The target is a DUF732 domain-containing protein from Mycobacteroides abscessus: MIRSITAAVVLALAFSPKAFADALDDQFVEHLRSVGIKVADSHMLVGNTAKTVCQMSQMGYGRAILVGAVQQDYPEYSDQTAGRFVSVAINNYCPS

The starting binder is a nanobody: QVQLQESGGGLVQAGGSLRLSCAVSGSTVNKYIMDWYRQAPGKQRELVASLLSRGFTSYADSVKGRFTITRDNAKNTVYLQMNSLKPEDTAVYYCHAGPQLRFRYGDGYQYWGQGTQVTVSS

This is the structural model for those sequences.
Amino acid sequence: MIRSITAAVVLALAFSPKAFADALDDQFVEHLRSVGIKVADSHMLVGNTAKTVCQMSQMGYGRAILVGAVQQDYPEYSDQTAGRFVSVAINNYCPS
Amino acid sequence: QVQLQESGGGLVQAGGSLRLSCAVSGSTVNKYIMDWYRQAPGKQRELVASLLSRGFTSYADSVKGRFTITRDNAKNTVYLQMNSLKPEDTAVYYCHAGPQLRFRYGDGYQYWGQGTQVTVSS
Repeated sequence: MIRSITAAVVLALAFSPKAFADALDDQFVEHLRSVGIKVADSHMLVGNTAKTVCQMSQMGYGRAILVGAVQQDYPEYSDQTAGRFVSVAINNYCPS
Repeated sequence: QVQLQESGGGLVQAGGSLRLSCAVSGSTVNKYIMDWYRQAPGKQRELVASLLSRGFTSYADSVKGRFTITRDNAKNTVYLQMNSLKPEDTAVYYCHAGPQLRFRYGDGYQYWGQGTQVTVSS
């Protein structure tokens, strides 16, 4: 009588928080482009600006400061473009 | 290891002036949006002034025209010049280094000073 011991090896795939964050940055850049914002910087650095905008919004910084912060990183953005960036950043990175 | 140390607080008569200083150590001041907050007894801490590295500033309505935030990169120090002081300006004033743009998101770091008392008597 042959007893087969089947060891069920459960491979727990470690989901990297960094890979998930990278996907969010890629999604954010696509959203910016879909509304006509030119993105020439790395997706990570653009995403970092946007995440910081969200943090600042939650800390009570007014919109004028948020627009200025975006333009500090991207001085080529007009007030209108930077304002649109702020709105998309809040929509994509701030908790609902 | 980033530390903010406020100084220059004290007792002043209404209409008077004070200059607060915030010395930054462990990092360079121009990496941050530098802010001053204040907290009066029994009130929430409120944002008073902000300075971006490119010189863009913002002020609470209650202090516009009276308070000026500046930075000295060589001394790694931020200042709050407070003129035409009123009794309602009485509070503990805190220096704050806001979240960094671009390069440090994900670390979650922002930094607070210990506070300096400003008391404006009538």

The site is mostly helical, spanning target residues Leu45 to Pro75. It mixes nonpolar side chains, such as Met56 and Ile65, with polar ones, such as Gln72 and Asp73, and includes Tyr61 in a loop. Numbering runs sequentially along each chain rather than by an antibody scheme, and CDR1 to CDR3 are the nanobody's binding loops. All structures and binding outcomes here are computed, not measured. Each trial edits the parent sequence, meaning the best design so far.

## Trial 1

Q: Is changing binder arginine 104 to glycine bad news for binding?

A: No, it is predicted to be very good news. The starting nanobody cannot be placed reliably on the target, but this one can, with Gly104 in CDR3 just grazing target Thr52. Glycine offers little contact, so it probably helps by removing bulk or letting the loop bend. The edit is kept.

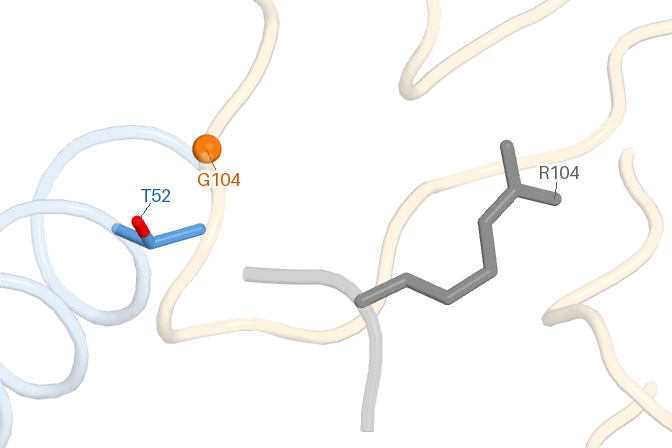
Arginine 104 (gray) to glycine (orange) beside target Thr52 (blue), with the old binder laid onto the new pose. These views use one predicted model apiece and draw its polar contacts as dashes; the text goes by what most predictions agree on, which may be fewer bonds.

## Trial 2

Q: Should changing binder serine 50 to proline and leucine 101 to lysine be avoided?

A: Yes, predicted binding drops sharply, and the parent sequence stays. Ser50 in CDR2 rests against target Tyr61 and Ile65, and Leu101 in CDR3 nestles among target Thr49, Thr52, Met56, Ala69 and Val70. The variant has no reliable placement. A buried charge or a proline-distorted strand could be responsible.

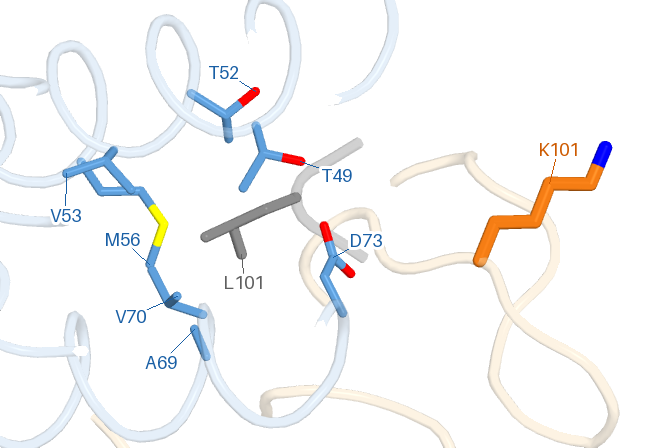
Leucine 101 to lysine, overlaid on the earlier pose, near target Thr49, Thr52, Met56 and Ala69.

## Trial 3

Q: What is the expected effect of binder threonine 57 to phenylalanine with tyrosine 105 to asparagine?

A: They are expected to diminish binding, and both are dropped. Position 57 in CDR2 loses its faint touch on target Ile65. In CDR3, Tyr105 covers target Thr52, Gln55, Met56 and Met59, whereas Asn105 holds nothing steadily. The nanobody shifts, gaining some contacts but losing its Tyr37 hydrogen bond to target Tyr61. The missing ring at 105 is a plausible cause.

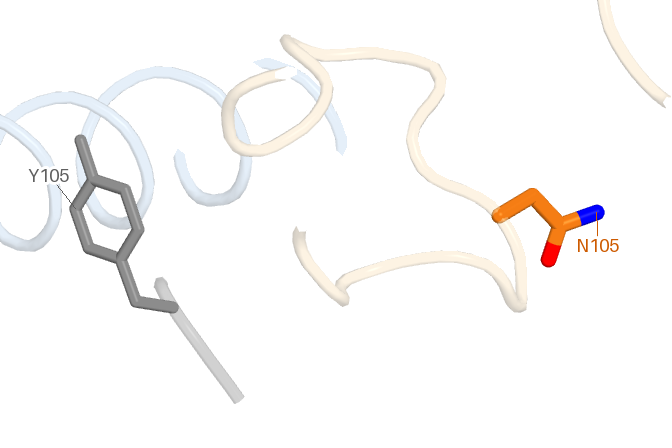
Tyrosine 105 to asparagine, with the old binder laid onto the new pose and no target residue close enough to draw.

## Trial 4

Q: Is binder isoleucine 33 to glutamine, with tyrosine 105 to tryptophan, bad news?

A: No, the prediction is good news, and both edits carry forward. Position 33 in CDR1 keeps the same light contacts. Trp105 still covers target Thr52, Met56 and Met59, reaches Tyr61 and adds a backbone hydrogen bond with Gln55. CDR2 gains contacts with target Ile65 and Gln72, though some packing is lost elsewhere. The larger ring may suit the methionine-rich surface, but its effect is not isolated.

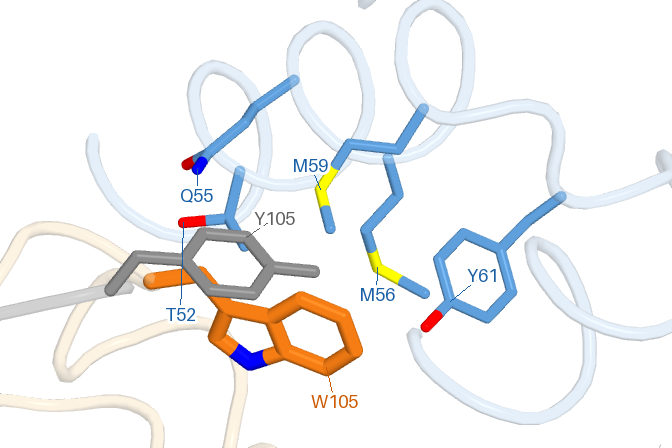
Tyrosine 105 to tryptophan among target Thr52, Gln55, Met56, Met59 and Tyr61.

## Trial 5

Q: Should we avoid combining binder glutamine 33 to isoleucine, arginine 54 to lysine and phenylalanine 56 to methionine?

A: No, this boosts predicted binding, and all three are kept. The restored Ile33 touches the target only lightly. In CDR2, Lys54 gives up arginine's hydrogen bond to the target Gln71 backbone. Binder Met56 settles against target Ala64 and Ile65, where phenylalanine only skims Ile65. A flexible nonpolar chain may fit better here, though the credit cannot be divided.

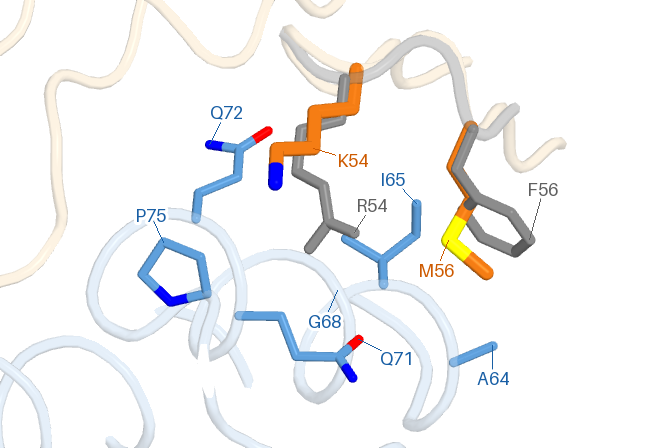
Arginine 54 to lysine and phenylalanine 56 to methionine near target Ala64, Ile65, Gln71 and Gln72.

## Trial 6

Q: What should we expect from binder serine 58 to isoleucine?

A: Binding is expected to diminish greatly, so serine stays. Ser58 in CDR2 lies against target Ile65, and with isoleucine no convincing complex emerges. The branched side chain may simply lack room, even beside a hydrophobic neighbor.

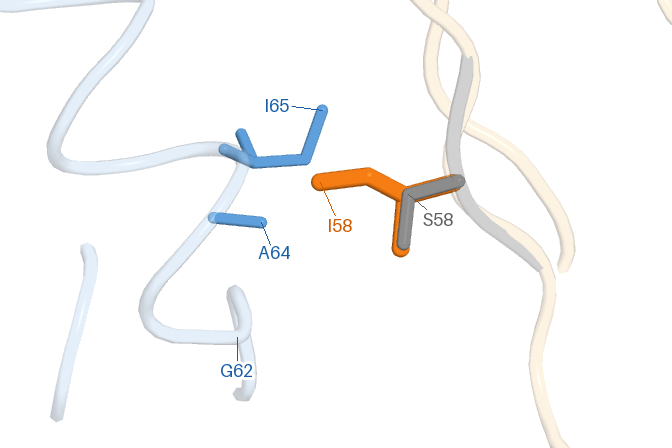
Serine 58 to isoleucine, overlaid on the earlier pose, near target Gly62, Ala64 and Ile65.

## Trial 7

Q: Is returning binder lysine 54 to arginine bad news?

A: No, it is predicted to be neither good nor bad, and the parent sequence stands. Lysine brushes target Gln71, Gln72 and Pro75, while arginine leans more fully on Gln72. Either long, positive side chain seems acceptable.

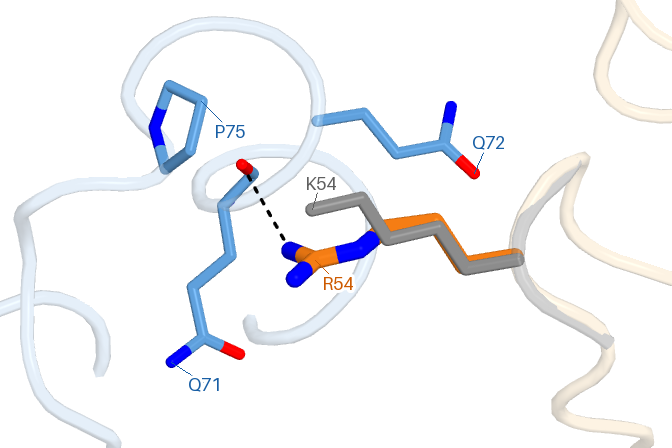
Lysine 54 to arginine beside target Gln71, Gln72 and Pro75.

## Trial 8

Q: Should binder serine 53 to threonine with tryptophan 105 to tyrosine be avoided?

A: Yes, modelled binding drops, and neither is kept. Thr53 in CDR2 preserves serine's hydrogen bonds to target Gln72. Tyr105 loses tryptophan's reach to target Tyr61 and its backbone hydrogen bond with Gln55. This again suggests that tryptophan fits better, although threonine may contribute to the drop.

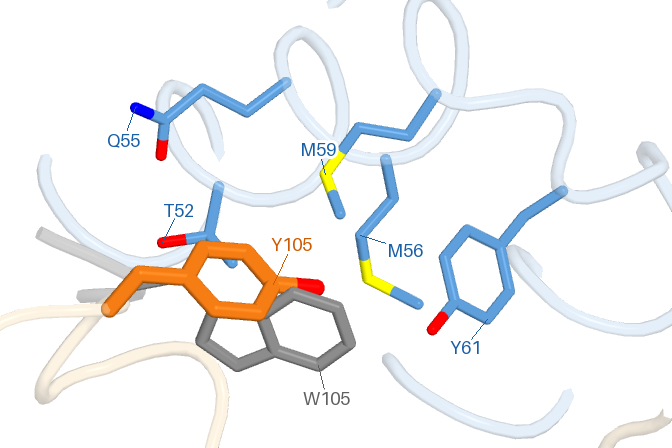
Tryptophan 105 to tyrosine among target Thr52, Gln55, Met56, Met59 and Tyr61.

## Trial 9

Q: How is binder glutamine 100 to proline expected to affect binding?

A: It is expected to enhance binding, and it joins the parent sequence. Both residues merely graze target Asp73, so the contacts do not explain the gain. Proline might stiffen CDR3 in a useful shape.

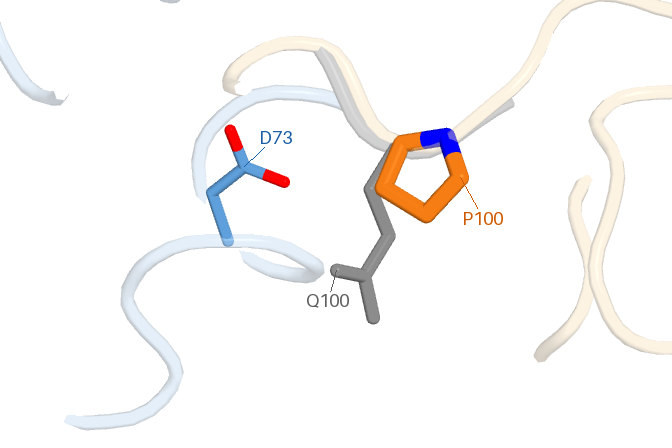
Glutamine 100 to proline beside target Asp73.

## Trial 10

Q: Are binder serine 53 to phenylalanine, lysine 54 to arginine and glycine 104 to lysine bad news together?

A: Yes, the prediction is very bad news, and all are discarded. In the parent sequence, Ser53 and Lys54 now both hydrogen-bond to target Gln72, and the replacements lose those bonds. Lys104 meets target Asn48, but neighboring Trp105 loses its bond with target Gln55. Since arginine alone is neutral in trial 7, the other edits are likelier causes.

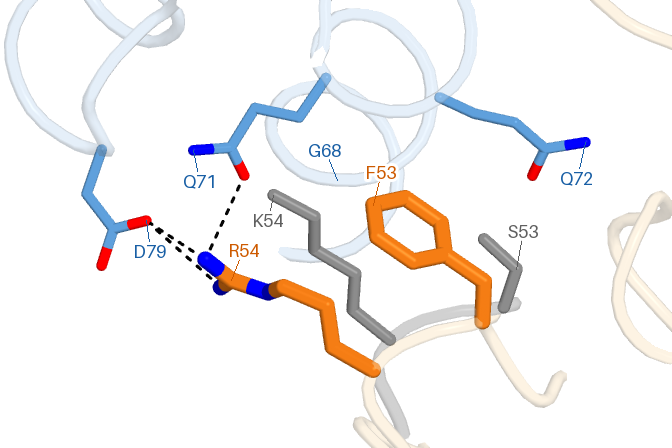
Serine 53 to phenylalanine and lysine 54 to arginine near target Gln71 and Gln72, with the old binder laid onto the new pose.

## Trial 11

Q: Should we avoid binder leucine 52 to glycine, leucine 101 to proline and glycine 104 to proline together?

A: Yes, computed binding falls steeply, so none carries forward. Leu52 in CDR2 fits against target Ile65, Gly68 and Gln72, while glycine scarcely reaches Ile65. Pro101 loses target Met56 and the backbone hydrogen bond with Asp73, and Pro104 only skims target Asn48 and Thr52. Lost packing and a constrained loop may both matter.

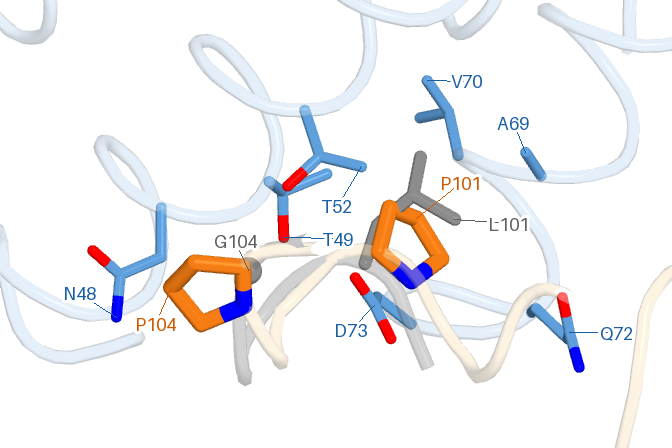
Leucine 101 and glycine 104, each to proline, near target Asn48, Thr49, Thr52 and Asp73.

## Trial 12

Q: What is expected from binder leucine 101 to valine, arginine 102 to glycine and tryptophan 105 to glutamate?

A: Binding is expected to weaken greatly, and the parent sequence stays. The edits shorten Leu101, remove the Arg102 side chain that forms a salt bridge with target Asp73, and put a charge where Trp105 covers the target's methionines. No dependable pose remains, and any of the three could be responsible.

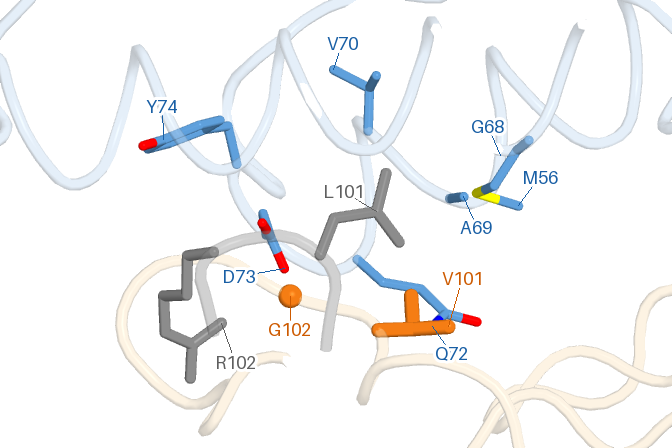
Leucine 101 to valine and arginine 102 to glycine, overlaid on the earlier pose, near target Met56, Ala69 and Asp73.

## Trial 13

Q: Is binder aspartate 35 to tyrosine bad news?

A: Yes, it is very bad news for predicted binding, so aspartate stays. Asp35 in CDR1 touches target Tyr61 and hydrogen-bonds to it, while the variant cannot be placed with confidence. A bulky ring probably crowds the space that Tyr61 occupies.

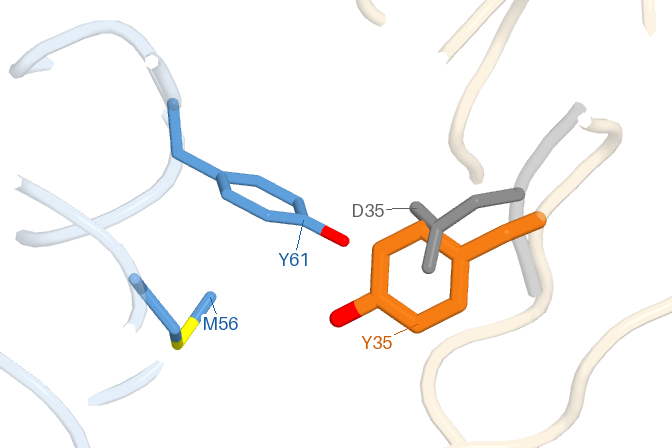
Aspartate 35 to tyrosine near target Met56 and Tyr61.

## Trial 14

Q: Should binder leucine 101 to isoleucine be avoided?

A: Yes, predicted binding drops, and leucine stays. Isoleucine keeps the backbone hydrogen bonds with target Thr52 and Asp73 but trades contact with target Met56 for Val70. The two side chains are equal in size, so shape appears to matter here.

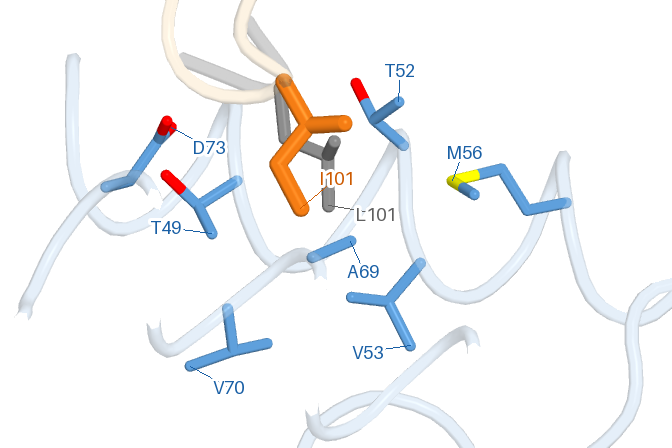
Leucine 101 to isoleucine among target Thr49, Thr52, Met56, Ala69 and Val70.

## Trial 15

Q: What is the expected effect of binder leucine 52 to tryptophan with lysine 54 to arginine?

A: They are expected to diminish binding greatly, and both are dropped. Trp52 gains target Ala69 but loses Ile65, and binder positions 53 and 54 lose their backbone hydrogen bonds with target Gln72. Given trial 7, the likelier cause is the large ring displacing CDR2.

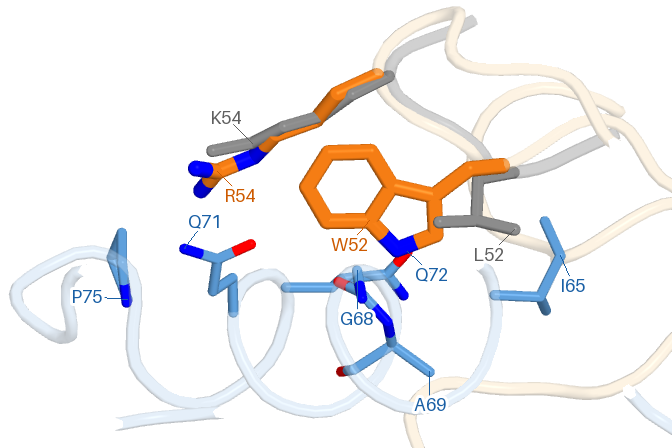
Leucine 52 to tryptophan and lysine 54 to arginine near target Ile65, Gly68, Ala69 and Gln72.

## Trial 16

Q: Is binder leucine 101 to tyrosine, with glycine 104 to aspartate, bad news?

A: Yes, predicted binding is far worse, and neither is kept. Tyr101 leaves leucine's niche for target Gln72 and Asp73, and Asp104 makes no lasting contact. The nanobody shifts, and its Arg102 loses a backbone hydrogen bond with target Asn48. Tyrosine may be too large, or the loop may need its glycine.

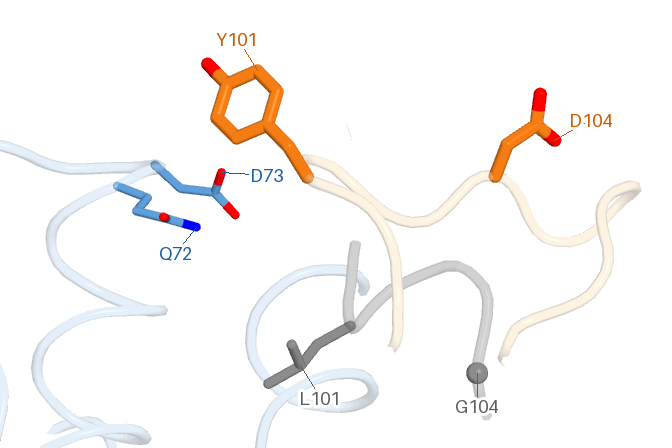
Leucine 101 to tyrosine and glycine 104 to aspartate, with target Gln72 and Asp73 and the old binder laid onto the new pose.

## What the target wants

The best design comes from trial 9: QVQLQESGGGLVQAGGSLRLSCAVSGSTVNKYIMDWYRQAPGKQRELVASLLSKGMTSYADSVKGRFTITRDNAKNTVYLQMNSLKPEDTAVYYCHAGPPLRFGWGDGYQYWGQGTQVTVSS

It differs from the start at Lys54, Met56, Pro100, Gly104 and Trp105, and is predicted to bind far better, with a confidently modelled interface.

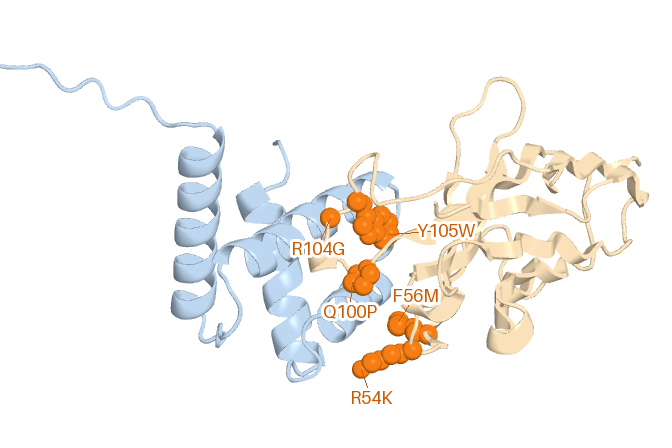
The final complex, with the target pale blue, the binder pale orange and side chains that differ from the start as orange spheres.

In CDR3, the predictions favor leucine at 101, fitted among target Thr49, Thr52, Met56 and Ala69, and tryptophan at 105, across target Met56, Met59 and Tyr61. Binder Arg102 supplies a positive partner for target Asp73. Proline at 100 and glycine at 104 each help with little contact, probably by shaping the loop.

In CDR2, they favor medium-sized nonpolar side chains at 52 and 56 against target Ile65, small serines at 50 and 58, and a serine at 53 that hydrogen-bonds to target Gln72. Position 54 accepts lysine or arginine. Binder Asp35, Tyr37 and Leu47 cradle target Tyr61, the first two through hydrogen bonds.

The predictions argue against extra bulk at binder positions 35 and 58, arginine at 104, and even isoleucine at 101. Less certainly, because those edits come in combinations, they also disfavor large rings at 52 or 53 and a small polar or charged side chain at 105.